A nanobody against a Desulfovibrio heavy metal-associated domain protein

The target was a heavy metal-associated domain protein from Desulfovibrio, or possibly one domain of it: MVLPLKMKINMWEHSKECRMKILKVNGMRCGHCKAAVEEAAAKIPGVSNPVVDLDAKELRYEESAPVDEAALRQAIFDIGFDPQ

The starting design was a nanobody (VHH) of 126 residues: QVQLVESGGGLVQAGDSLRLSCAASGRGFSKHDRGWFRQALGKEREFVAVIFGKDGSTYYTDSVKGRFTISRDNAKNTVYLQMNSLKPEDTAVYYCARLAKGPGLYPEDESAAAYWGQGTQVTVSS

Folding the sequences together gives this model.
């Protein structure tokens, strides 16, 4: 399996894997909720490509740089949802 | 984790007053917007009032302006609806909600509610 450039160091763990993160979020009920969480997450430094899965109650995102997870959770909480 | 519990409903006469309470448990936060909606038998749930968490400002549906007052006690994580000069058309189940913010999420739409209480019945007889 050939991995993308620059992934040799922390593959293991998750290959690009690498930088994919999942945060459980309660209270999201509709497409507007999904859009709101994705927009809020996108403003946090280091968060790339945030995508909400409403059925799974998850925010999935890539870390392009280290993310302050407390700040991410706080941003989602402030707009009315409940990150876990 | 979040639970909203309404209380204070009952049967009253037209012209009476009633005060509803909505206590939130779990992680309460004074910056959240909180609101009241109501649903009369056979009708859709409709917006009544909101108190905005940021600054405590309020907004009401036209039919209750001047008669109802929404307020909050942040220390108790509780929102109130003081209902004065009640009319038979105010008869409904009253629900409190914790509202979310974002593009397309408007406080007068029930789709903005991230969490609902179970409701409390208010019945106003003529």
């Amino acid at each position: 399996m050939v991995l993308p450039l620059k992934m040799k160091i922390n593959m293991w763990e998750h290959s690009k894997e690498c930088r994919m993160k999942i945060l459980k979020v309660n209270g999201m009920r509709c497409g507007h909720c999904k859009a709101a969480v994705e927009e809020a997450a996108a403003k946090i430094p280091g968060v790339s490509n945030p995508v909400v899965d409403l059925d799974a109650k998850e925010l999935r995102y890539e870390e392009s740089a280290p993310v302050d997870e407390a700040a991410l959770r706080q941003a989602i909480f402030d707009i009315g949802f409940d990150p876990q | 984790q979040v639970q909203l519990v309404e209380s204070g409903g009952g049967l009253v006469q037209a012209g009476d007053s009633l005060r509803l309470s909505c206590a939130a448990s779990g992680r309460g936060f004074s910056k959240h917007d909180r609101g009241w909606f109501r649903q009369a038998l056979g009708k859709e749930r409709e917006f009544v009032a909101v108190i905005f968490g940021k600054d405590g400002s309020t907004y009401y549906t036209d039919s209750v302006k001047g008669r109802f007052t929404i307020s909050r006690d942040n220390a108790k994580n509780t929102v109130y609806l003081q209902m004065n000069s009640l009319k038979p058309e105010d008869t409904a189940v009253y629900y409190c909600a914790r509202l979310a913010k974002g593009p397309g999420l408007y406080p007068e739409d029930e789709s903005a509610a991230a969490y609902w209480g179970q409701g409390t019945q208010v019945t106003v007889s003529s």

The site combined target helix residues, including H32, C33, A36, E39 and F77 to I79, with loop residues N26, G27, R29, C30 and G80 to D82. Initially, the binder's CDR1 loop lay against target F77, while its CDR3 loop covered much of the rest. Numbering is sequential along each chain and follows no antibody scheme; residues belong to the binder unless marked as the target's. All structures and binding effects described here were predicted by computation, and none was measured.

1. The first candidate combined F29V in CDR1 with S111P and Y115F in CDR3, and computed binding went down sharply. Y115 had hydrogen-bonded to the backbone of target N26 and rested against target G27 and D82. S111 had only grazed target C30 and C33, and F29 had made no lasting contact. No reliable pose emerged. Proline or the smaller valine may have disturbed a loop, but the mutations could not be judged separately. The starting sequence remained the working design.

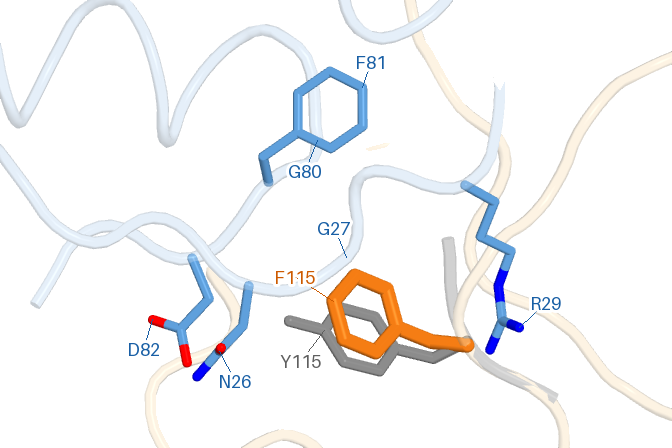
Y115F is overlaid on the earlier pose near target N26, G27 and D82, with the old side chain gray, the new one orange and target residues blue. Only one of the repeated predictions is pictured each time, with dashes for its possible hydrogen bonds; the discussion ignores those that don't recur across predictions.

2. With H32F alone in CDR1, the modelled interface improved. Histidine had touched target F77 and hydrogen-bonded to its backbone; phenylalanine gave up that bond and lay against both target F77 and G80. K31 and A100 gained packing on the same patch, while P103 and Y115 lost hydrogen bonds elsewhere. A nonpolar ring apparently suited this aromatic surface better, and H32F entered the working design.

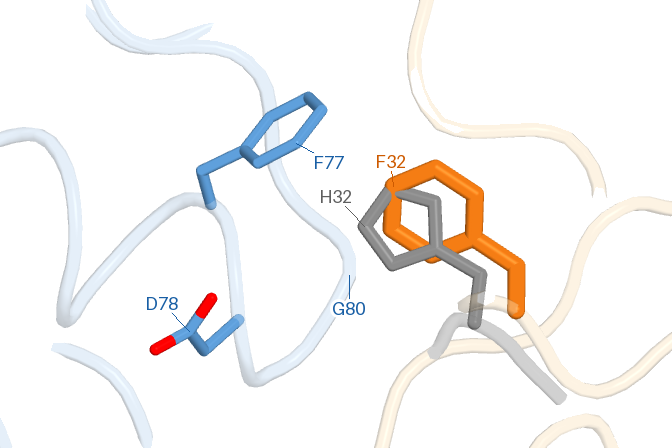
H32F is shown beside target F77, D78 and G80.

3. A candidate carrying R27M in CDR1 and L105V and S111A in CDR3 was predicted to bind far worse. L105 had packed against target H32 and C33, whereas the other two residues had made only marginal contact. The shorter valine may have fallen short of the helix, but the binder could not be placed well enough to tell. None of the three was kept.

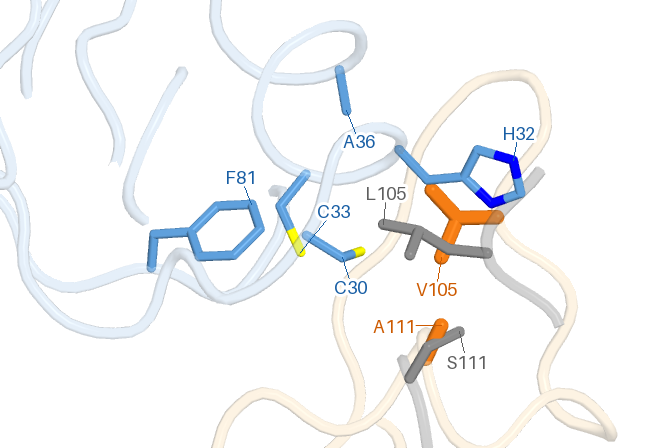
L105V and S111A appear with target C30, H32 and C33.

4. K31I in CDR1 came with L105I and Y115F in CDR3, and predicted affinity increased. I31 stayed against target F77 without lysine's salt bridge to target D78, and I105 touched target H32 but no longer C33. F115 lost tyrosine's hydrogen bond to target D82 while extending its packing from target G27 and D82 to N26. Nearby, framework residue V2 met target D82, and R98 exchanged a salt bridge to that aspartate for a hydrogen bond to the backbone of target F81. Nonpolar packing may have outweighed the lost polar contacts, though no single mutation could be credited. All three were carried forward.

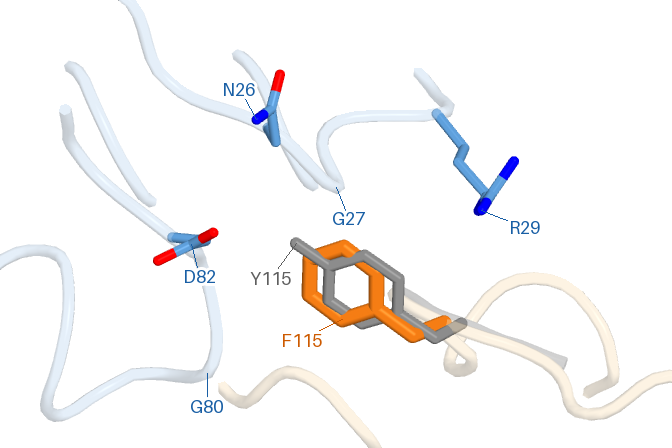
Y115F is drawn among target N26, G27 and D82.

5. The single CDR3 mutation R98Y was expected to reduce affinity greatly. Arginine had hydrogen-bonded to the backbone of target G80 and F81, and with tyrosine no dependable binding position was found. A rigid ring with one hydroxyl probably could not reproduce the geometry of arginine's flexible, positively charged side chain. R98 stayed.

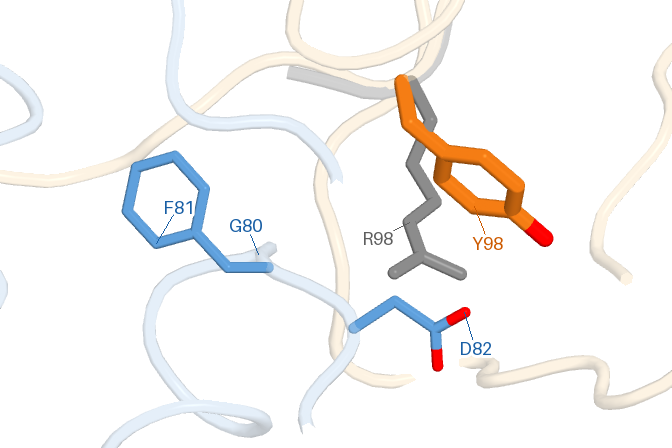
R98Y is superimposed on the earlier pose beside target G80, F81 and D82.

6. R98L placed leucine at the same position, and the modelled interface deteriorated severely. Leucine's side chain cannot donate hydrogen bonds to the target backbone at G80 and F81, which plausibly explained why no convincing complex formed. The working design was unchanged.

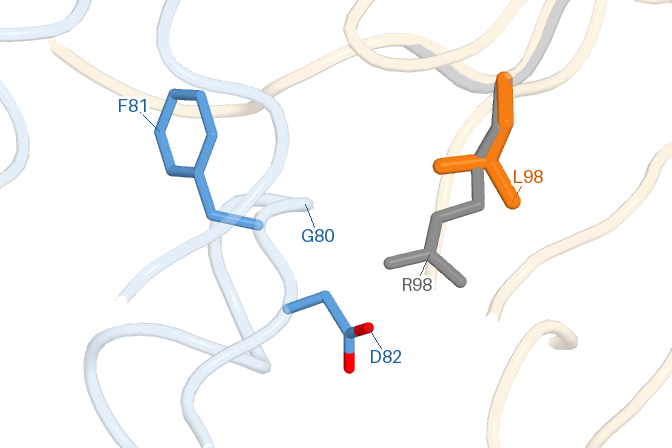
R98L is laid onto the earlier pose with target G80, F81 and D82.

7. Predicted affinity decreased steeply when I31M in CDR1 was combined with R98N and F115Y in CDR3. I31 had touched target F77, and F115 had covered target N26, G27 and D82; the new contacts were uncertain. Asparagine can donate hydrogen bonds but may have been too short to reach the backbone as arginine did. The other mutations could also have contributed, and the candidate was dropped.

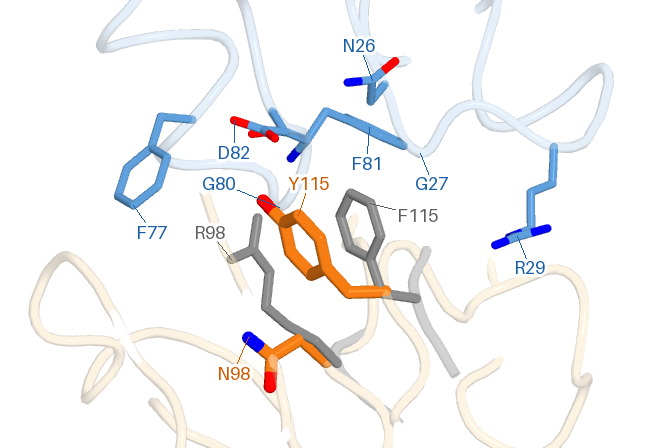
F115Y and R98N are shown with target N26, G27, G80, F81 and D82.

8. Three CDR3 mutations, L99F, K101R and G104F, sent computed binding far down. K101 had lain against target I79, with a hydrogen bond joining their backbones. L99 had just brushed target I79 and G80, as G104 had target H32. Three larger side chains may have crowded the interface or reshaped the loop, although there was no trustworthy pose to check. All were discarded.

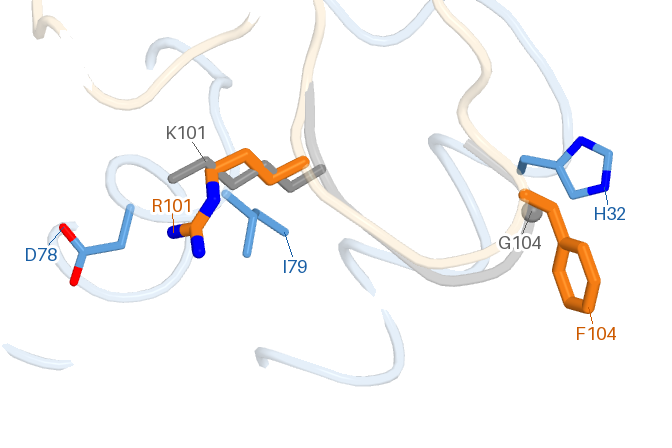
K101R and G104F appear alongside target H32, D78 and I79.

9. G104Q, alone in CDR3, was expected to enhance affinity. Where glycine had hardly reached target H32, glutamine packed against it and the residue formed a hydrogen bond to it. A flexible polar side chain seemed a good match for the histidine ring, which offers both a flat face and hydrogen-bonding nitrogens. The working design took on G104Q.

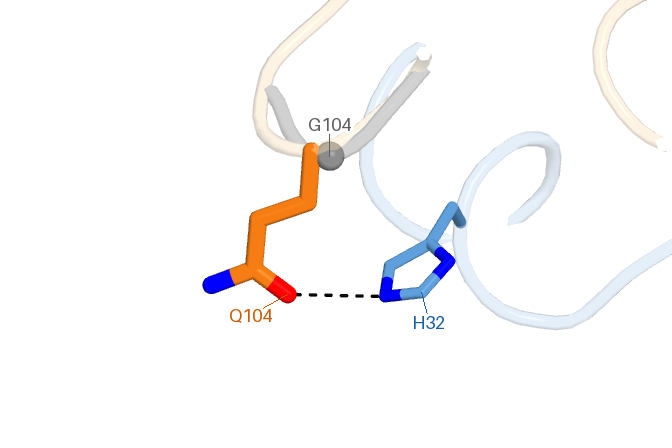
G104Q is drawn next to target H32.

10. With I105H, A114V and F115I in CDR3, the candidate was predicted to bind much worse. I105 had touched target H32. A114 had fitted against target G27 and F81, its backbone hydrogen-bonded to target R29, with F115 packed alongside. Branched side chains at 114 and 115 might have fitted poorly so close to the target loops, but the pose was unresolved and the cause stayed open. The candidate was set aside.

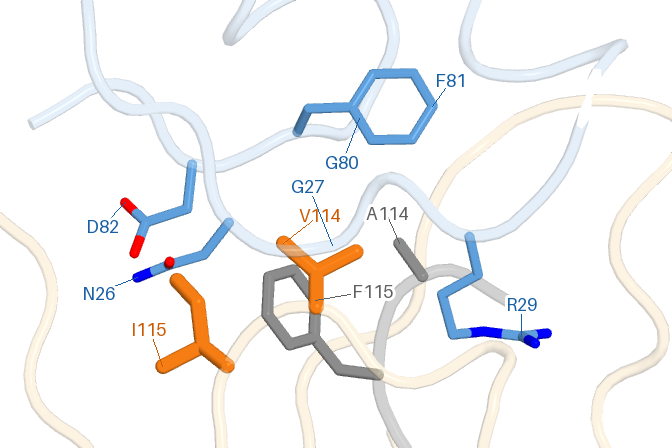
A114V and F115I are shown near target G27, R29, F81 and D82.

11. After the lone CDR3 mutation I105T, predicted affinity decreased markedly. Both residues packed against target H32, so the contacts did not explain the loss. Threonine is branched like isoleucine but smaller and more polar, which suggested that nonpolar bulk mattered here. I105 was retained.

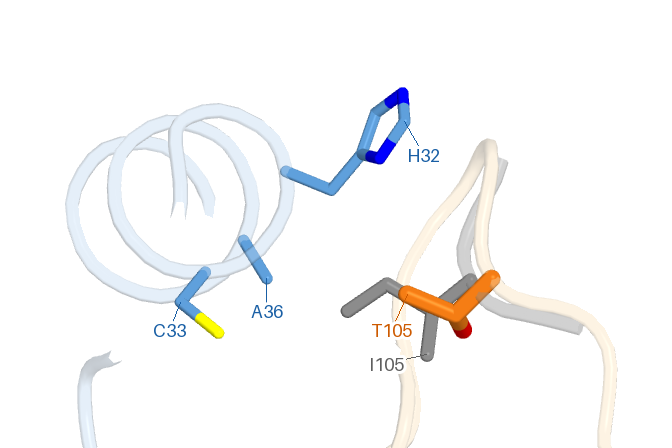
I105T appears with target H32, C33 and A36.

12. R34Y in CDR1 was combined with Y106N and E108R in CDR3, and computed binding went up. None of these positions contacted the target consistently before or after, and R98 lost its hydrogen bond to the backbone of target F81. The contacts therefore offered no explanation, although an indirect effect on loop shape was possible. The three joined the working design together.

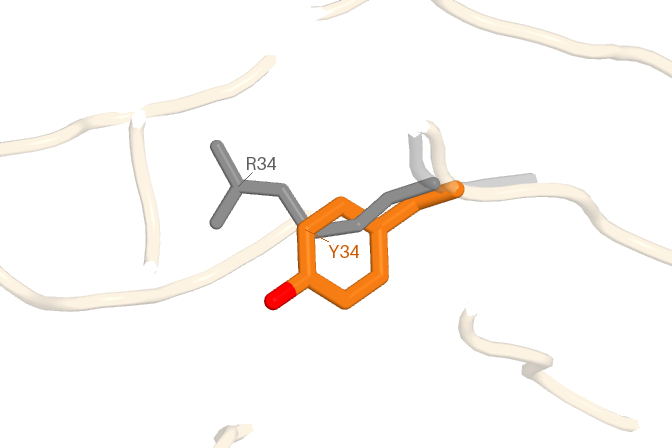
R34Y is shown with no target residue close enough to draw.

13. The modelled interface deteriorated greatly with R27G in CDR1 and K101E and I105L in CDR3. The replaced residues had rested against target F77, I79 and H32, respectively, and the candidate had no well-defined pose. Glycine removed a packing side chain, and glutamate may have been repelled by nearby target D78, but neither effect was isolated. The working design stood.

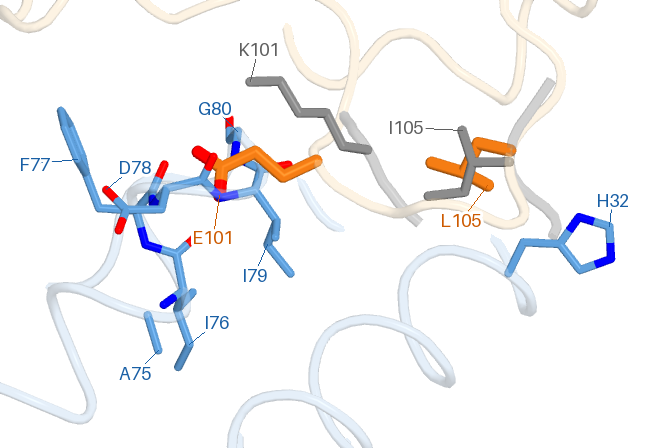
I105L and K101E are overlaid on the earlier pose with target H32, D78 and I79.

14. F115Y by itself restored the original CDR3 tyrosine and was predicted to bind far worse. Tyrosine made hydrogen bonds to target D82 and the backbone of target N26, and R98 regained its salt bridge to target D82. However, position 115 no longer packed against target N26, nor V2 against target D82. The added polar contacts may not have repaid the lost packing and the cost of stripping water from the hydroxyl. F115 was kept.

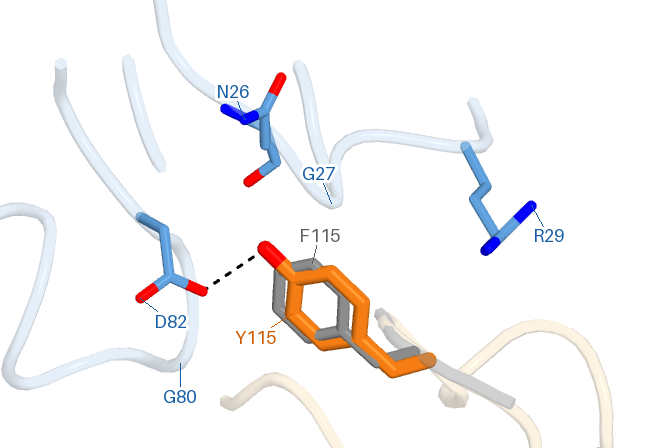
F115Y is drawn beside target N26, G27 and D82.

15. Together, L99H, P103E and F115L in CDR3 were expected to reduce affinity substantially. L99 and P103 had only skimmed target G80 and E39, respectively, while F115 had covered target N26, G27 and D82. Losing that ring, or placing a negative charge near target E39, could have been responsible, but the binder's placement was too uncertain to say. None was adopted.

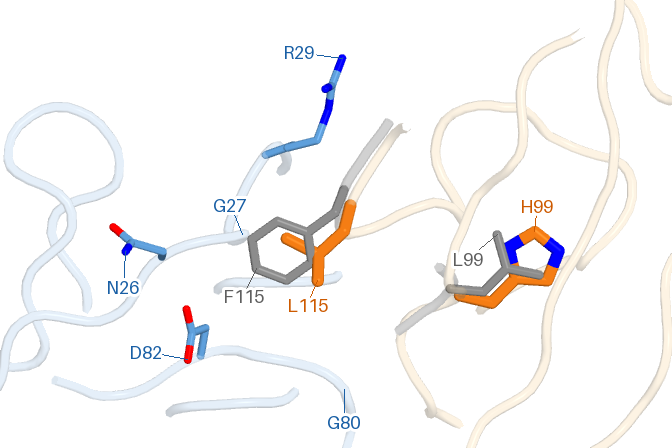
F115L and L99H appear among target N26, G27, G80 and D82.

16. Computed binding went down heavily for the CDR3 combination R98Y, K101F and F115T. It replaced the arginine bonded to the backbone of target G80, the lysine lying against target I79 and the ring covering target N26, G27 and D82, and it yielded no credible pose. R98Y had been damaging alone in an earlier design and may have sufficed here. The mutations were rejected.

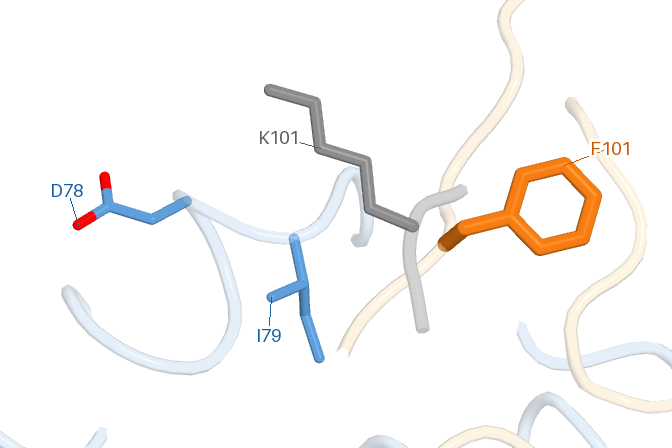
K101F is superimposed on the earlier pose near target D78 and I79.

The best design overall was candidate 12, carrying K31I, H32F, R34Y, G104Q, L105I, Y106N, E108R and Y115F. Its interface was modelled with confidence, and it was predicted to bind far better than the starting design.

Its sequence was: QVQLVESGGGLVQAGDSLRLSCAASGRGFSIFDYGWFRQALGKEREFVAVIFGKDGSTYYTDSVKGRFTISRDNAKNTVYLQMNSLKPEDTAVYYCARLAKGPQINPRDESAAAFWGQGTQVTVSS

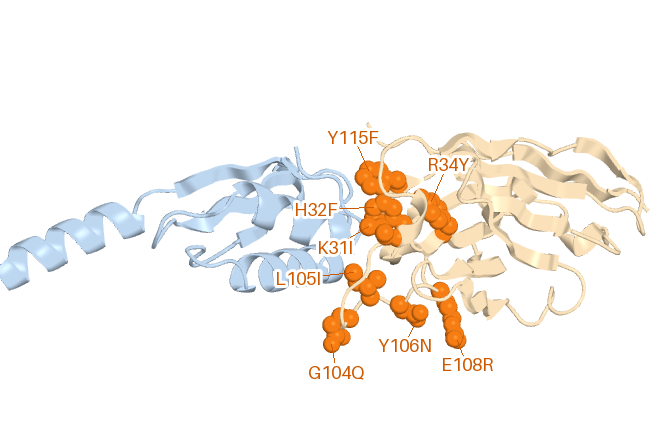
The whole final complex is shown with the target pale blue, the binder pale orange and the side chains that differ from the start as orange spheres.

Against this target, the predictions favored nonpolar packing around a set of backbone hydrogen bonds. Single mutations supported phenylalanine at binder position 32 against target F77 and G80, arginine at 98 to reach the backbone of target G80, and phenylalanine at 115 against target N26, G27 and D82. Beside target H32, they supported polar glutamine at 104 and nonpolar isoleucine at 105. Evidence was less direct for R27 and I31 on target F77, K101 on target I79, and the small alanines at 100, 113 and 114 along target F81, R29 and G27. The predictions argued against tyrosine or leucine at 98, threonine at 105 and tyrosine at 115, where extra hydrogen bonds came with poorer computed binding.